Substitutions in an antibody Fv designed against porcine AQN-3

The target was the carbohydrate-binding protein AQN-3 from the pig, Sus scrofa: AQNKGSDDCGGFLKNYSGWISYYKALTTNCVWTIEMKPGHKIILQILPLNLTCGKEYLEVRDQRAGPDNFLKVCGGTGFVYQSSHNVATVKYSRDSHHPASSFNVYFYGIPQGAKA

The starting binder was an antibody Fv with these heavy-chain and light-chain sequences: VH: QVQLQESGPGLVKPSQTLSLTCSFSGFSLTDPTIGVGWIRQPSGKGLEWLAYIWFNDIKLYNPSLKSRLTISKDTSKNQVSLKITSVTAADTAVYFCARYIPNNFDYWGQGTLVTVSS VL: DIQMTQSTSSLSASVGDRVTITCRASQRIDKYLAWYQQKPGKAVKLLIYYADKLQSGVPSRFSGSGSGTDYTLTISSLQQEDFATYFCQQYHRTPLTFGQGTKLEIK

Predicted structure:
Amino acid sequence: AQNKGSDDCGGFLKNYSGWISYYKALTTNCVWTIEMKPGHKIILQILPLNLTCGKEYLEVRDQRAGPDNFLKVCGGTGFVYQSSHNVATVKYSRDSHHPASSFNVYFYGIPQGAKA
Amino acid sequence: QVQLQESGPGLVKPSQTLSLTCSFSGFSLTDPTIGVGWIRQPSGKGLEWLAYIWFNDIKLYNPSLKSRLTISKDTSKNQVSLKITSVTAADTAVYFCARYIPNNFDYWGQGTLVTVSS
Amino acid sequence: DIQMTQSTSSLSASVGDRVTITCRASQRIDKYLAWYQQKPGKAVKLLIYYADKLQSGVPSRFSGSGSGTDYTLTISSLQQEDFATYFCQQYHRTPLTFGQGTKLEIK
Repeated sequence: AQNKGSDDCGGFLKNYSGWISYYKALTTNCVWTIEMKPGHKIILQILPLNLTCGKEYLEVRDQRAGPDNFLKVCGGTGFVYQSSHNVATVKYSRDSHHPASSFNVYFYGIPQGAKA
Repeated sequence: QVQLQESGPGLVKPSQTLSLTCSFSGFSLTDPTIGVGWIRQPSGKGLEWLAYIWFNDIKLYNPSLKSRLTISKDTSKNQVSLKITSVTAADTAVYFCARYIPNNFDYWGQGTLVTVSS
Repeated sequence: DIQMTQSTSSLSASVGDRVTITCRASQRIDKYLAWYQQKPGKAVKLLIYYADKLQSGVPSRFSGSGSGTDYTLTISSLQQEDFATYFCQQYHRTPLTFGQGTKLEIK
């Protein structure tokens, strides 16, 4: 399903750009898979995070990268992640008893070889 | 090679709008990993963050000053501007612009002094 | 807002000394902390990010440590050019906030 803002946990996103915004998580793990057309890569702007470190995190992974090539964060005033290929995942995870926090991630595609 | 330079009016009267320009070279705001921010330092005091702006016009402001601040960019001119409305003596400071790589400010200008005085 | 406190405003030391500058946050910042060096007439310089990561081009005598709310900058063997004011800055939450600075003076 496409991302519809804060109502859905996870989904499969094929738009060239859009937002992942999450406000009301009943589920403790949510995964969004972003796919651009071949020959493109994905830029993710993770806006300032207000997650509780040790209890919840946001993880960004390049689907075709090795197991050690990912971003995992709980705070900070903004990050940019650039995928190596046309598919990336964004995962939100929290402890089962911890209330969900909101977050915002902007994504968009660019042709491979363009400067990040 | 990265350089930033502030320019401003030097002297501004109370209640007027202070306008500052940051001109930079060695990078471009077409790069999605980079932003530009403004920080000020009153004489003999600590640093205070004001705002930053990213390549796609996403902006963040210090909440204590948000109602008086406007940050903007001109990507083709490699410039970022800051306006502060309704200035008072408390706005007298050295104003710095700096390149924001979303975790921190890695290159700074040398600063420009702005004095608010009658 | 997260308040950053550098309890020492001025510190005297000699060339060759090991110097430690401390910084405390009013709440946990979980290593989202940077250290900067400010010298009169020169651009501010980033030294350390993420509490303990050395910025490219910064001499290895600089190091950072800490977690939670308590952080330190260490200069292992003070050099003449290290005379400056040092600021910590948290970037865990907006607004970005700075410590008031510690001025390092030659004894």

Let us begin with the site. At its centre lay a target loop running from C74 through G75, G76 and T77 to G78, where the glycines left the backbone open to hydrogen bonding. The light-chain loops met this stretch and nearby target P48, N50 and C53. The heavy-chain loops also reached it, and spread across a strand surface that included target W19, I43, Q45, F79, V80 and Y108, as well as the terminal A116.

Binder residues are always marked heavy-chain or light-chain here, and are numbered sequentially along each chain. Each variant was compared with the parent, meaning the best design at that point. All structures and outcomes were computed, not measured, so real binding may differ.

1. Light-chain T94->H on the target: probably a wash. The threonine had rested against target P48 and T77, whereas the histidine only grazed them. Some heavy-chain contacts shifted too, with heavy-chain Y100 gaining a hydrogen bond to the backbone of target G78 and heavy-chain N56 losing its bond to target Q45. The gains and losses may have cancelled, and the parent stayed.

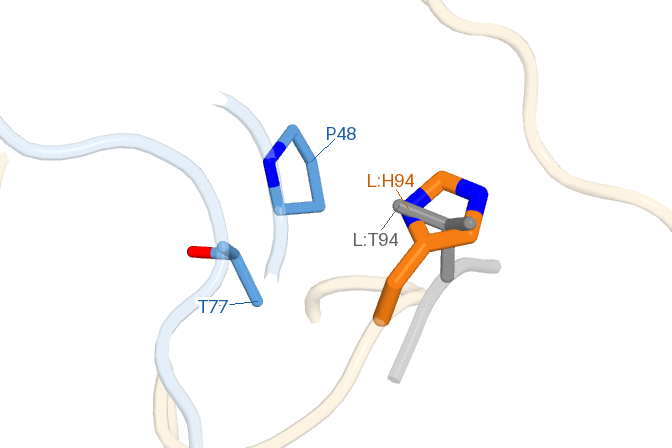
Light-chain T94->H beside target P48 and T77, with the old side chain in gray, the new one in orange and the target residues in blue. In every panel, a dashed line is a polar contact in that particular model; only those that persist from model to model count as bonds in the text.

2. If light-chain Y91->Q were tested, it would be expected to come out level with the parent. This position bonded to target T77 from backbone to backbone, and glutamine preserved that bond. A main-chain interaction does not call for any particular side chain, which may explain why the ring could be spared. The substitution was not kept.

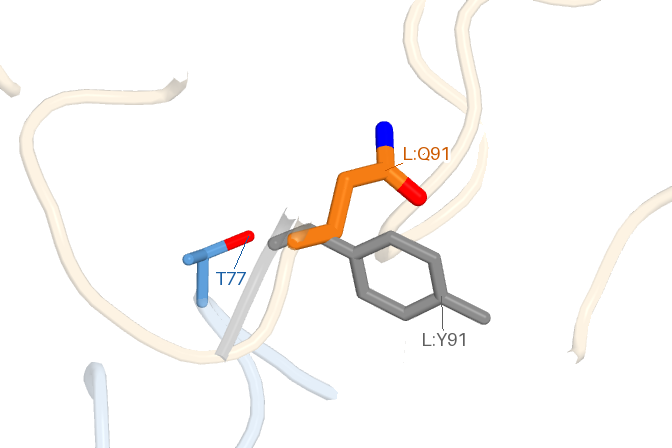
Light-chain Y91->Q next to target T77.

3. The predicted outcome of heavy-chain T33->I for engagement of the target was a loss. The threonine, in CDR-H1, had lain against target V80 and A116. Isoleucine keeps the branched shape but exchanges the hydroxyl for more hydrocarbon. The variant could not be placed reliably on the target, so there were no new contacts to explain the loss, and the parent stayed.

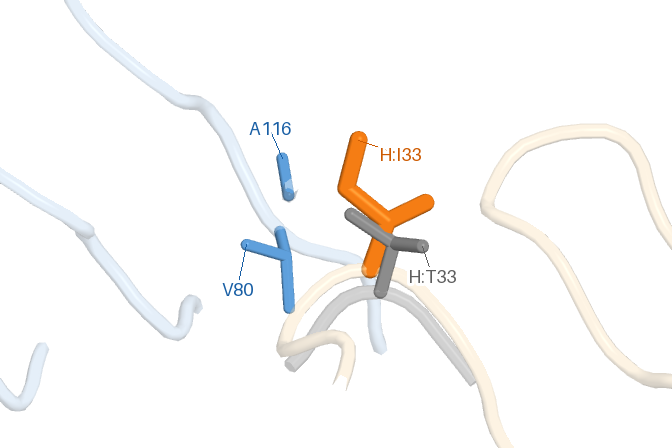
Heavy-chain T33->I with target V80 and A116.

4. Heavy-chain T33->W on the target: probably a severe impairment. Here the small side chain beside target V80 and A116 became the largest available, and again no dependable arrangement of the complex emerged. Taken with the isoleucine, this suggested that simply adding hydrophobic bulk at this spot did not suit the starting design, which remained the parent.

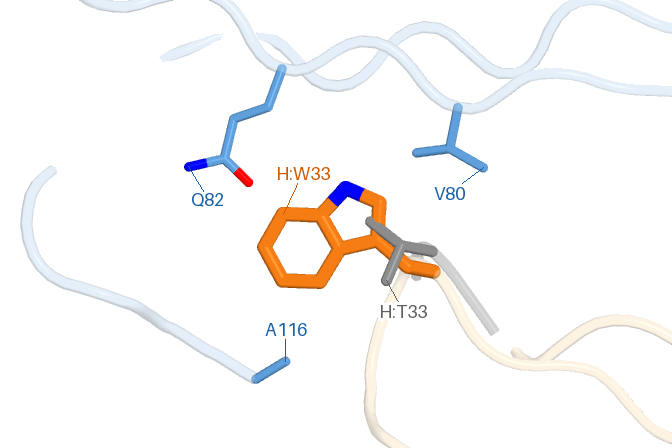
Heavy-chain T33->W with target V80, Q82 and A116.

5. If heavy-chain N103->Q + light-chain L96->I were tested, the prediction was that it would finish ahead of the parent. In CDR-H3, the glutamine kept the asparagine's contact with target F79 and, being a methylene longer, reached the backbone of target T77 with a hydrogen bond. The isoleucine sat against target T77 as the leucine had. Around them, heavy-chain W54 met target F79, heavy-chain Y100 bonded to the backbone of target G78, and light-chain Y91 settled against target T77. A closer fit around the central loop was a plausible reason, though neither substitution was tried alone. Both were carried forward.

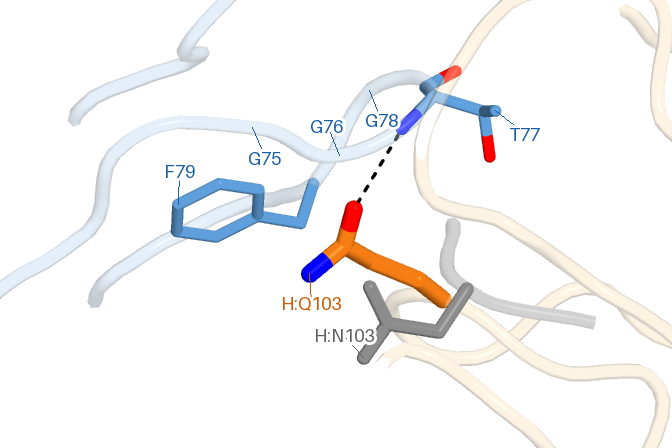
Heavy-chain N103->Q along the target stretch from G75 to F79.

6. For engagement of the target, light-chain H92->L + light-chain T94->E was a computed loss. The leucine kept the backbone bond to target G76, and the glutamate still lay against target P48 and T77. However, heavy-chain Y100 lost its bond to target G78, and light-chain Y91 lost its packing against target T77. A carboxylate may be costly to shelter beside a proline ring, but the pair did not show which substitution was responsible. Both were dropped.

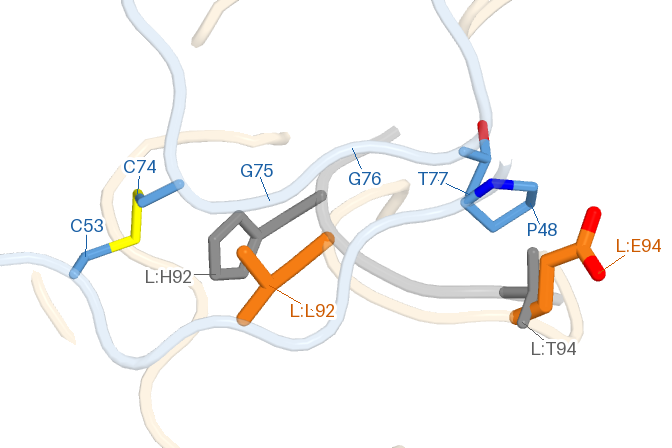
Light-chain H92->L + light-chain T94->E with target P48, C53 and C74 through T77.

7. Heavy-chain F55->Y on the target: a probable impairment. This added only a hydroxyl to a CDR-H2 ring, and either ring leaned on target Y108. Nearby, heavy-chain P32 lost contact with that same tyrosine, while heavy-chain T30 gained a bond to the backbone of target A116. The new hydroxyl found no hydrogen-bond partner on the target, so it may have given up water for little return. The phenylalanine stayed.

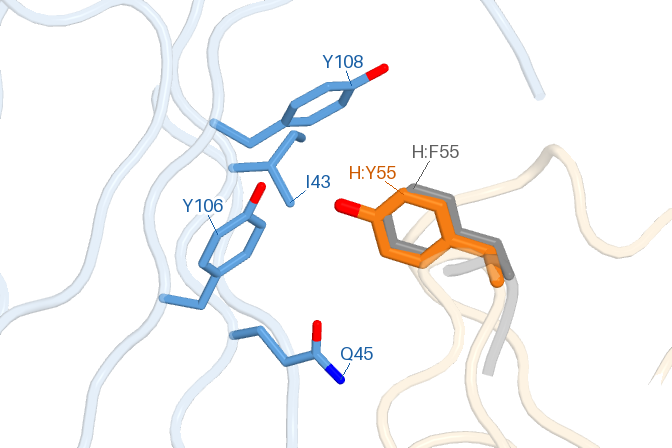
Heavy-chain F55->Y among target I43, Q45, Y106 and Y108.

8. Put to a test, light-chain H92->F would be expected to come out ahead of the parent. The histidine had contributed only a backbone bond to target G76. Phenylalanine retained it and laid its ring against target C53, C74 and G75, while neighbouring light-chain R93 gained a bond to the backbone of target C74. Cysteine and glycine offer a low, fairly nonpolar surface, which a flat hydrophobic ring probably covered better than the more polar imidazole. Here we can credit a single substitution, and this variant became the parent.

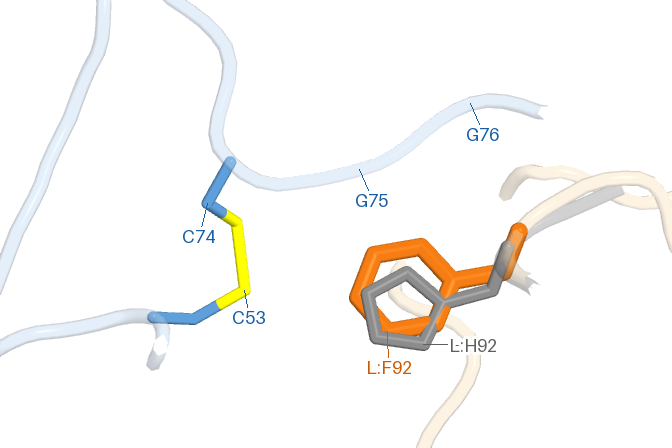
Light-chain H92->F beside target C53, C74, G75 and G76.

9. The modelled outcome of heavy-chain Y52->Q was a loss of engagement. The tyrosine had reached from CDR-H2 to hydrogen-bond with the backbone of target T77, and the shorter glutamine scarcely met that residue. Heavy-chain W54 also came away from target Q45 and F79, and heavy-chain I58 from target W19. Glutamine can donate hydrogen bonds too, so the tyrosine's reach and rigidity were probably what mattered. The tyrosine was retained.

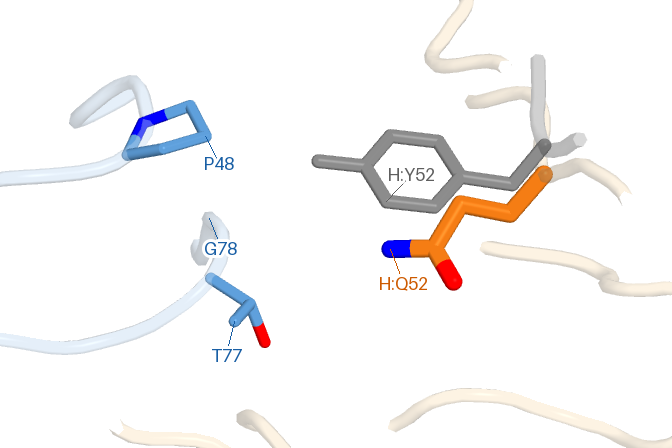
Heavy-chain Y52->Q with target P48, T77 and G78.

10. Heavy-chain L60->I + light-chain T94->I on the target: probably a slight improvement. Before and after, both positions touched target P48, and the light-chain one also touched target T77. Heavy-chain Q103 lost its bond to the backbone of target T77, so the contacts alone did not explain the gain. A more hydrophobic surround for the target proline was one possibility. Both isoleucines passed into the new parent.

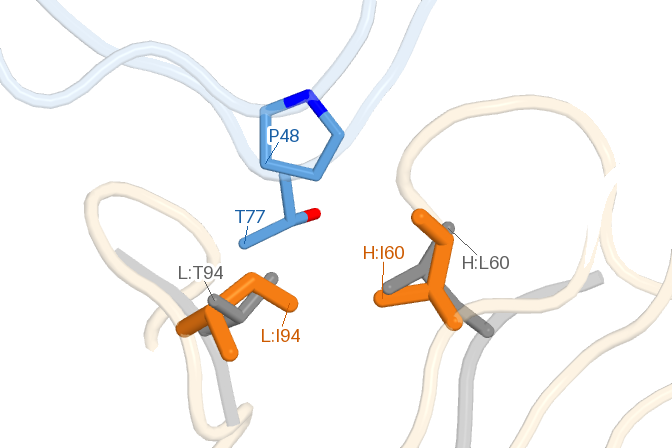
Light-chain T94->I + heavy-chain L60->I with target P48 and T77.

11. If heavy-chain T33->F + heavy-chain Y100->R + heavy-chain I101->Y were tested, it would be predicted to edge slightly ahead of the parent. By now the threonine touched only target A116, and phenylalanine extended that to target V80 and Q82. Arginine kept the tyrosine's bonds to the backbone of target T77 and G78, as suits a good donor, but lost the bond to the side chain of target T77. Heavy-chain position 101 had no consistent contact in either form. Recall that isoleucine and tryptophan had fared poorly at heavy-chain position 33, so either the shape of phenylalanine or its changed surroundings may have made the difference. All three were carried forward, with the credit unresolved.

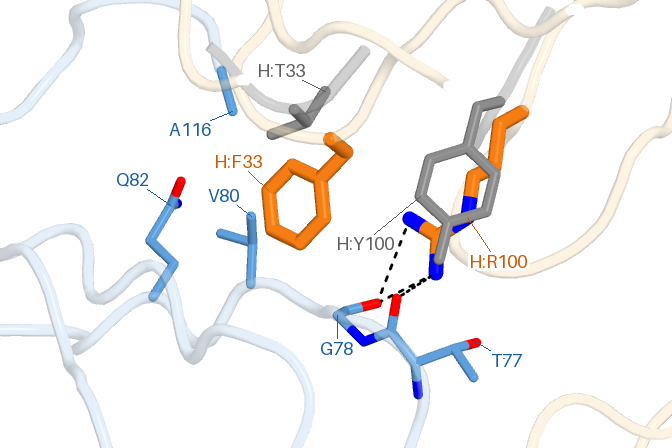
Heavy-chain Y100->R + heavy-chain T33->F with target T77, G78, V80, Q82 and A116.

12. The predicted result of heavy-chain D31->L + light-chain Y91->F + light-chain R93->M was poorer engagement. The leucine stayed against target A116, and the phenylalanine kept its backbone's bonds to target T77, though not the packing. The sharpest change came at the arginine, which had bonded to target N50 and to the backbone of target L49, L51 and C74. Methionine, with no side-chain donor, merely rested on target N50. Losing that network may have contributed, but it was not isolated from the other changes. The parent stayed.

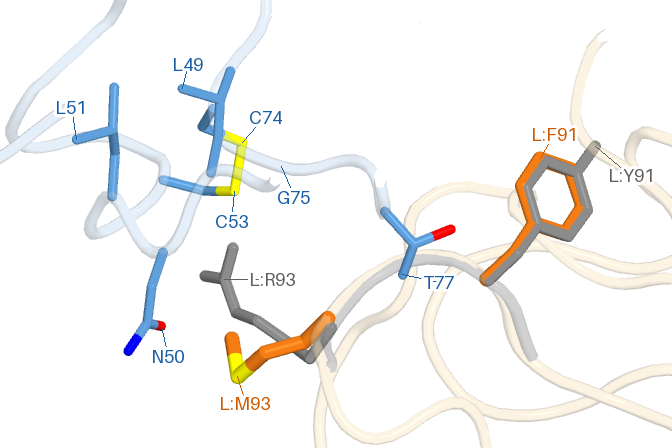
Light-chain R93->M + light-chain Y91->F with target L49, N50, L51, C74 and T77.

13. Light-chain R93->Y on the target: most likely a wash. Tyrosine gave up the arginine's bonds to target L49, N50 and C74, but it still bonded to the backbone of target L51 and lay against target N50 and now G75. The full arginine network therefore seemed dispensable, perhaps because the replacement offered both a donor and a broad ring. With nothing gained, the arginine remained.

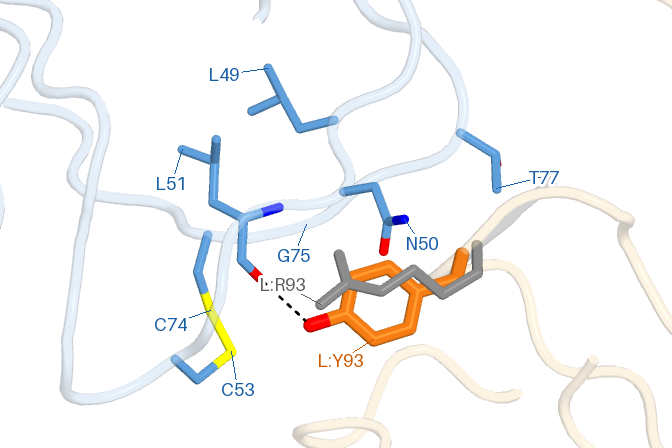
Light-chain R93->Y with target L49, N50, L51, C74 and G75.

14. In a test, heavy-chain D31->M + heavy-chain N56->V + light-chain Y91->Q would be expected to fall behind the parent. The methionine kept contact with target A116, and the glutamine preserved the interactions with target T77. Valine could not make the asparagine's hydrogen bond to target Q45 and leaned on target Y106 instead, while heavy-chain P32 shifted from target I43 and A116 to Q45 and Y108. Because the light-chain substitution had been neutral in an earlier parent, suspicion fell more on the heavy-chain pair. None was kept.

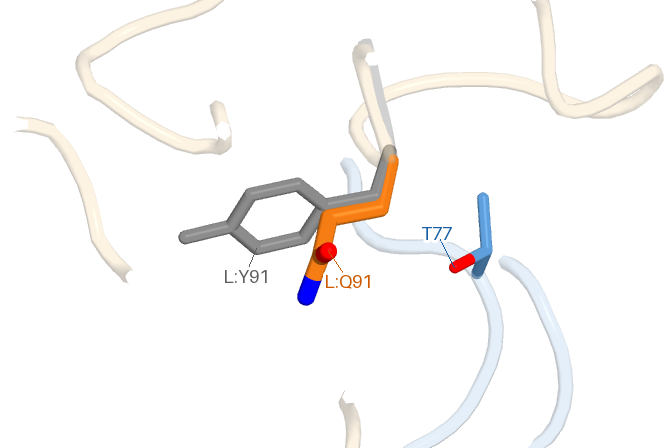
Light-chain Y91->Q beside target T77.

15. The computed outcome of heavy-chain Y52->S + heavy-chain I58->E + light-chain I96->N was a large loss of engagement. In the parent, the tyrosine bonded to the backbone of target T77, the heavy-chain isoleucine covered target W19 and L47, and the light-chain isoleucine sat against target T77. The variant gave no trustworthy model of the complex. We can only infer that shortening the donor while making hydrophobic contacts polar removed too much, and the parent stayed.

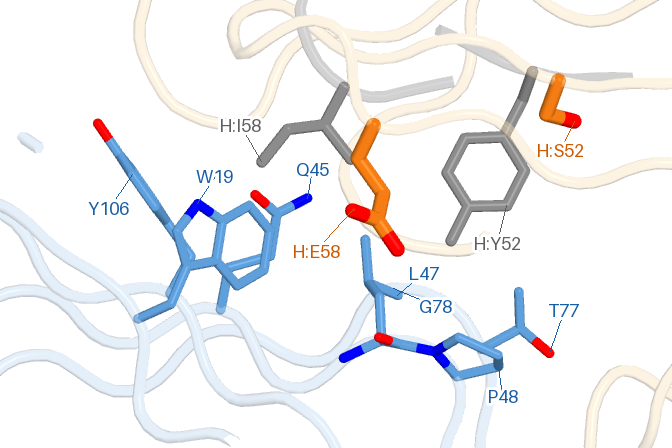
Heavy-chain I58->E + heavy-chain Y52->S with target W19, Q45, L47, P48 and T77.

16. Heavy-chain F33->H + light-chain R93->Q + light-chain I94->E on the target: probably a major impairment. These replaced the ring against target V80, Q82 and A116, the donor around target N50, and the hydrocarbon against target P48 and T77. The variant's placement was too uncertain for its contacts to be read. Glutamate at light-chain position 94 had now featured in two unfavorable variants, though never alone. This one was also set aside.

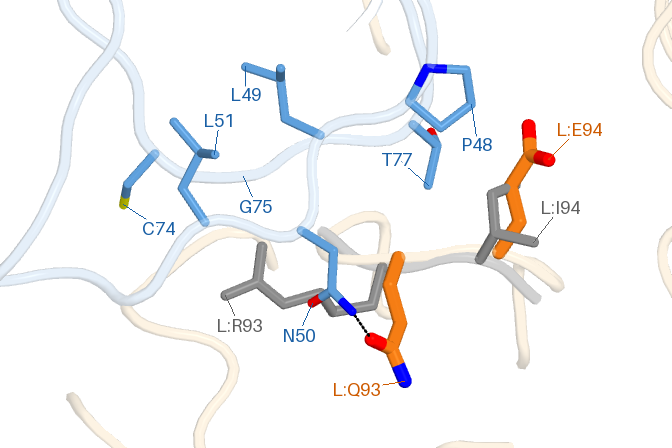
Light-chain R93->Q + light-chain I94->E with target P48 through L51, C74, G75 and T77.

17. If heavy-chain F33->W + heavy-chain W54->T + light-chain F92->N were tested, it would be predicted to trail the parent. The new tryptophan touched target V80 and Q82 but no longer A116. The old tryptophan in CDR-H2 had spanned target Q45, L47, G78 and F79, and its replacement only brushed Q45. Asparagine held the backbone bond to target G76 but surrendered the ring's contacts with target C53, C74 and G75. Reduced aromatic coverage was a likely cause, although tryptophan at heavy-chain position 33 had been unfavorable before. None was adopted.

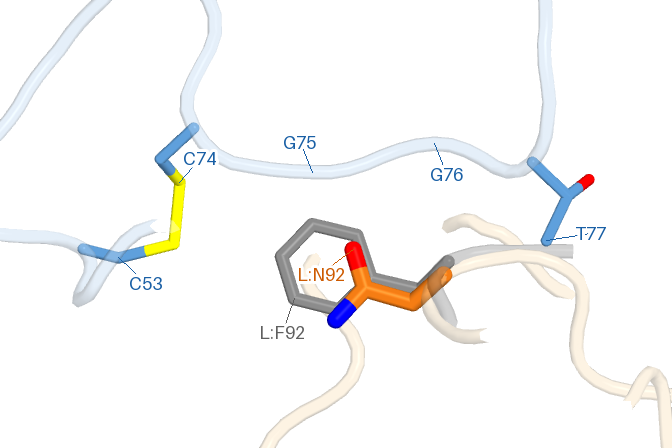
Light-chain F92->N with target C53 and C74 through T77.

The best design overall was therefore variant 11: VH: QVQLQESGPGLVKPSQTLSLTCSFSGFSLTDPFIGVGWIRQPSGKGLEWLAYIWFNDIKIYNPSLKSRLTISKDTSKNQVSLKITSVTAADTAVYFCARRYPQNFDYWGQGTLVTVSS VL: DIQMTQSTSSLSASVGDRVTITCRASQRIDKYLAWYQQKPGKAVKLLIYYADKLQSGVPSRFSGSGSGTDYTLTISSLQQEDFATYFCQQYFRIPITFGQGTKLEIK

It carried heavy-chain T33->F + L60->I + Y100->R + I101->Y + N103->Q and light-chain H92->F + T94->I + L96->I. It was predicted to engage AQN-3 far better than the starting design, and its interface was modelled with confidence.

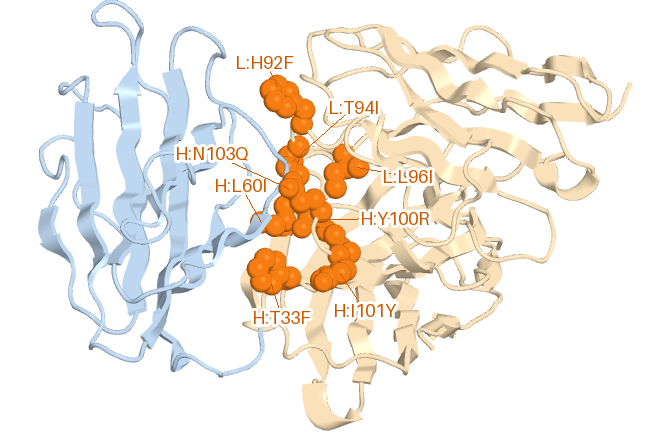
The whole final complex, with the target in pale blue, the binder in pale orange and the side chains that differ from the start as orange spheres.

So what did this target want from a binder? First, the predictions favored hydrogen bonds to the exposed backbone of its central loop. Light-chain positions 91 and 92 supplied these through their own backbones, while heavy-chain Y52 and R100 used long side chains with donor tips. To either side, heavy-chain N56 bonded to target Q45, and light-chain position 93 served the loop around target N50 about equally well with arginine or tyrosine.

Second, they favored nonpolar cover around those bonds. The clearest case was phenylalanine at light-chain position 92, over target C53, C74 and G75. Heavy-chain W54, F55 and I58 provided aromatic and aliphatic cover on the strands. With support only from combined substitutions, the predictions also favored isoleucines at heavy-chain position 60 and light-chain positions 94 and 96 around target P48 and T77, heavy-chain Q103 beside target F79, and heavy-chain F33 beside target V80.

Finally, the predictions argued against shortening heavy-chain Y52, adding a hydroxyl to heavy-chain F55, or putting isoleucine or tryptophan at heavy-chain position 33. More tentatively, they argued against shrinking heavy-chain W54, removing the donors at heavy-chain position 56 and light-chain position 93, and placing acidic side chains against target P48 or W19.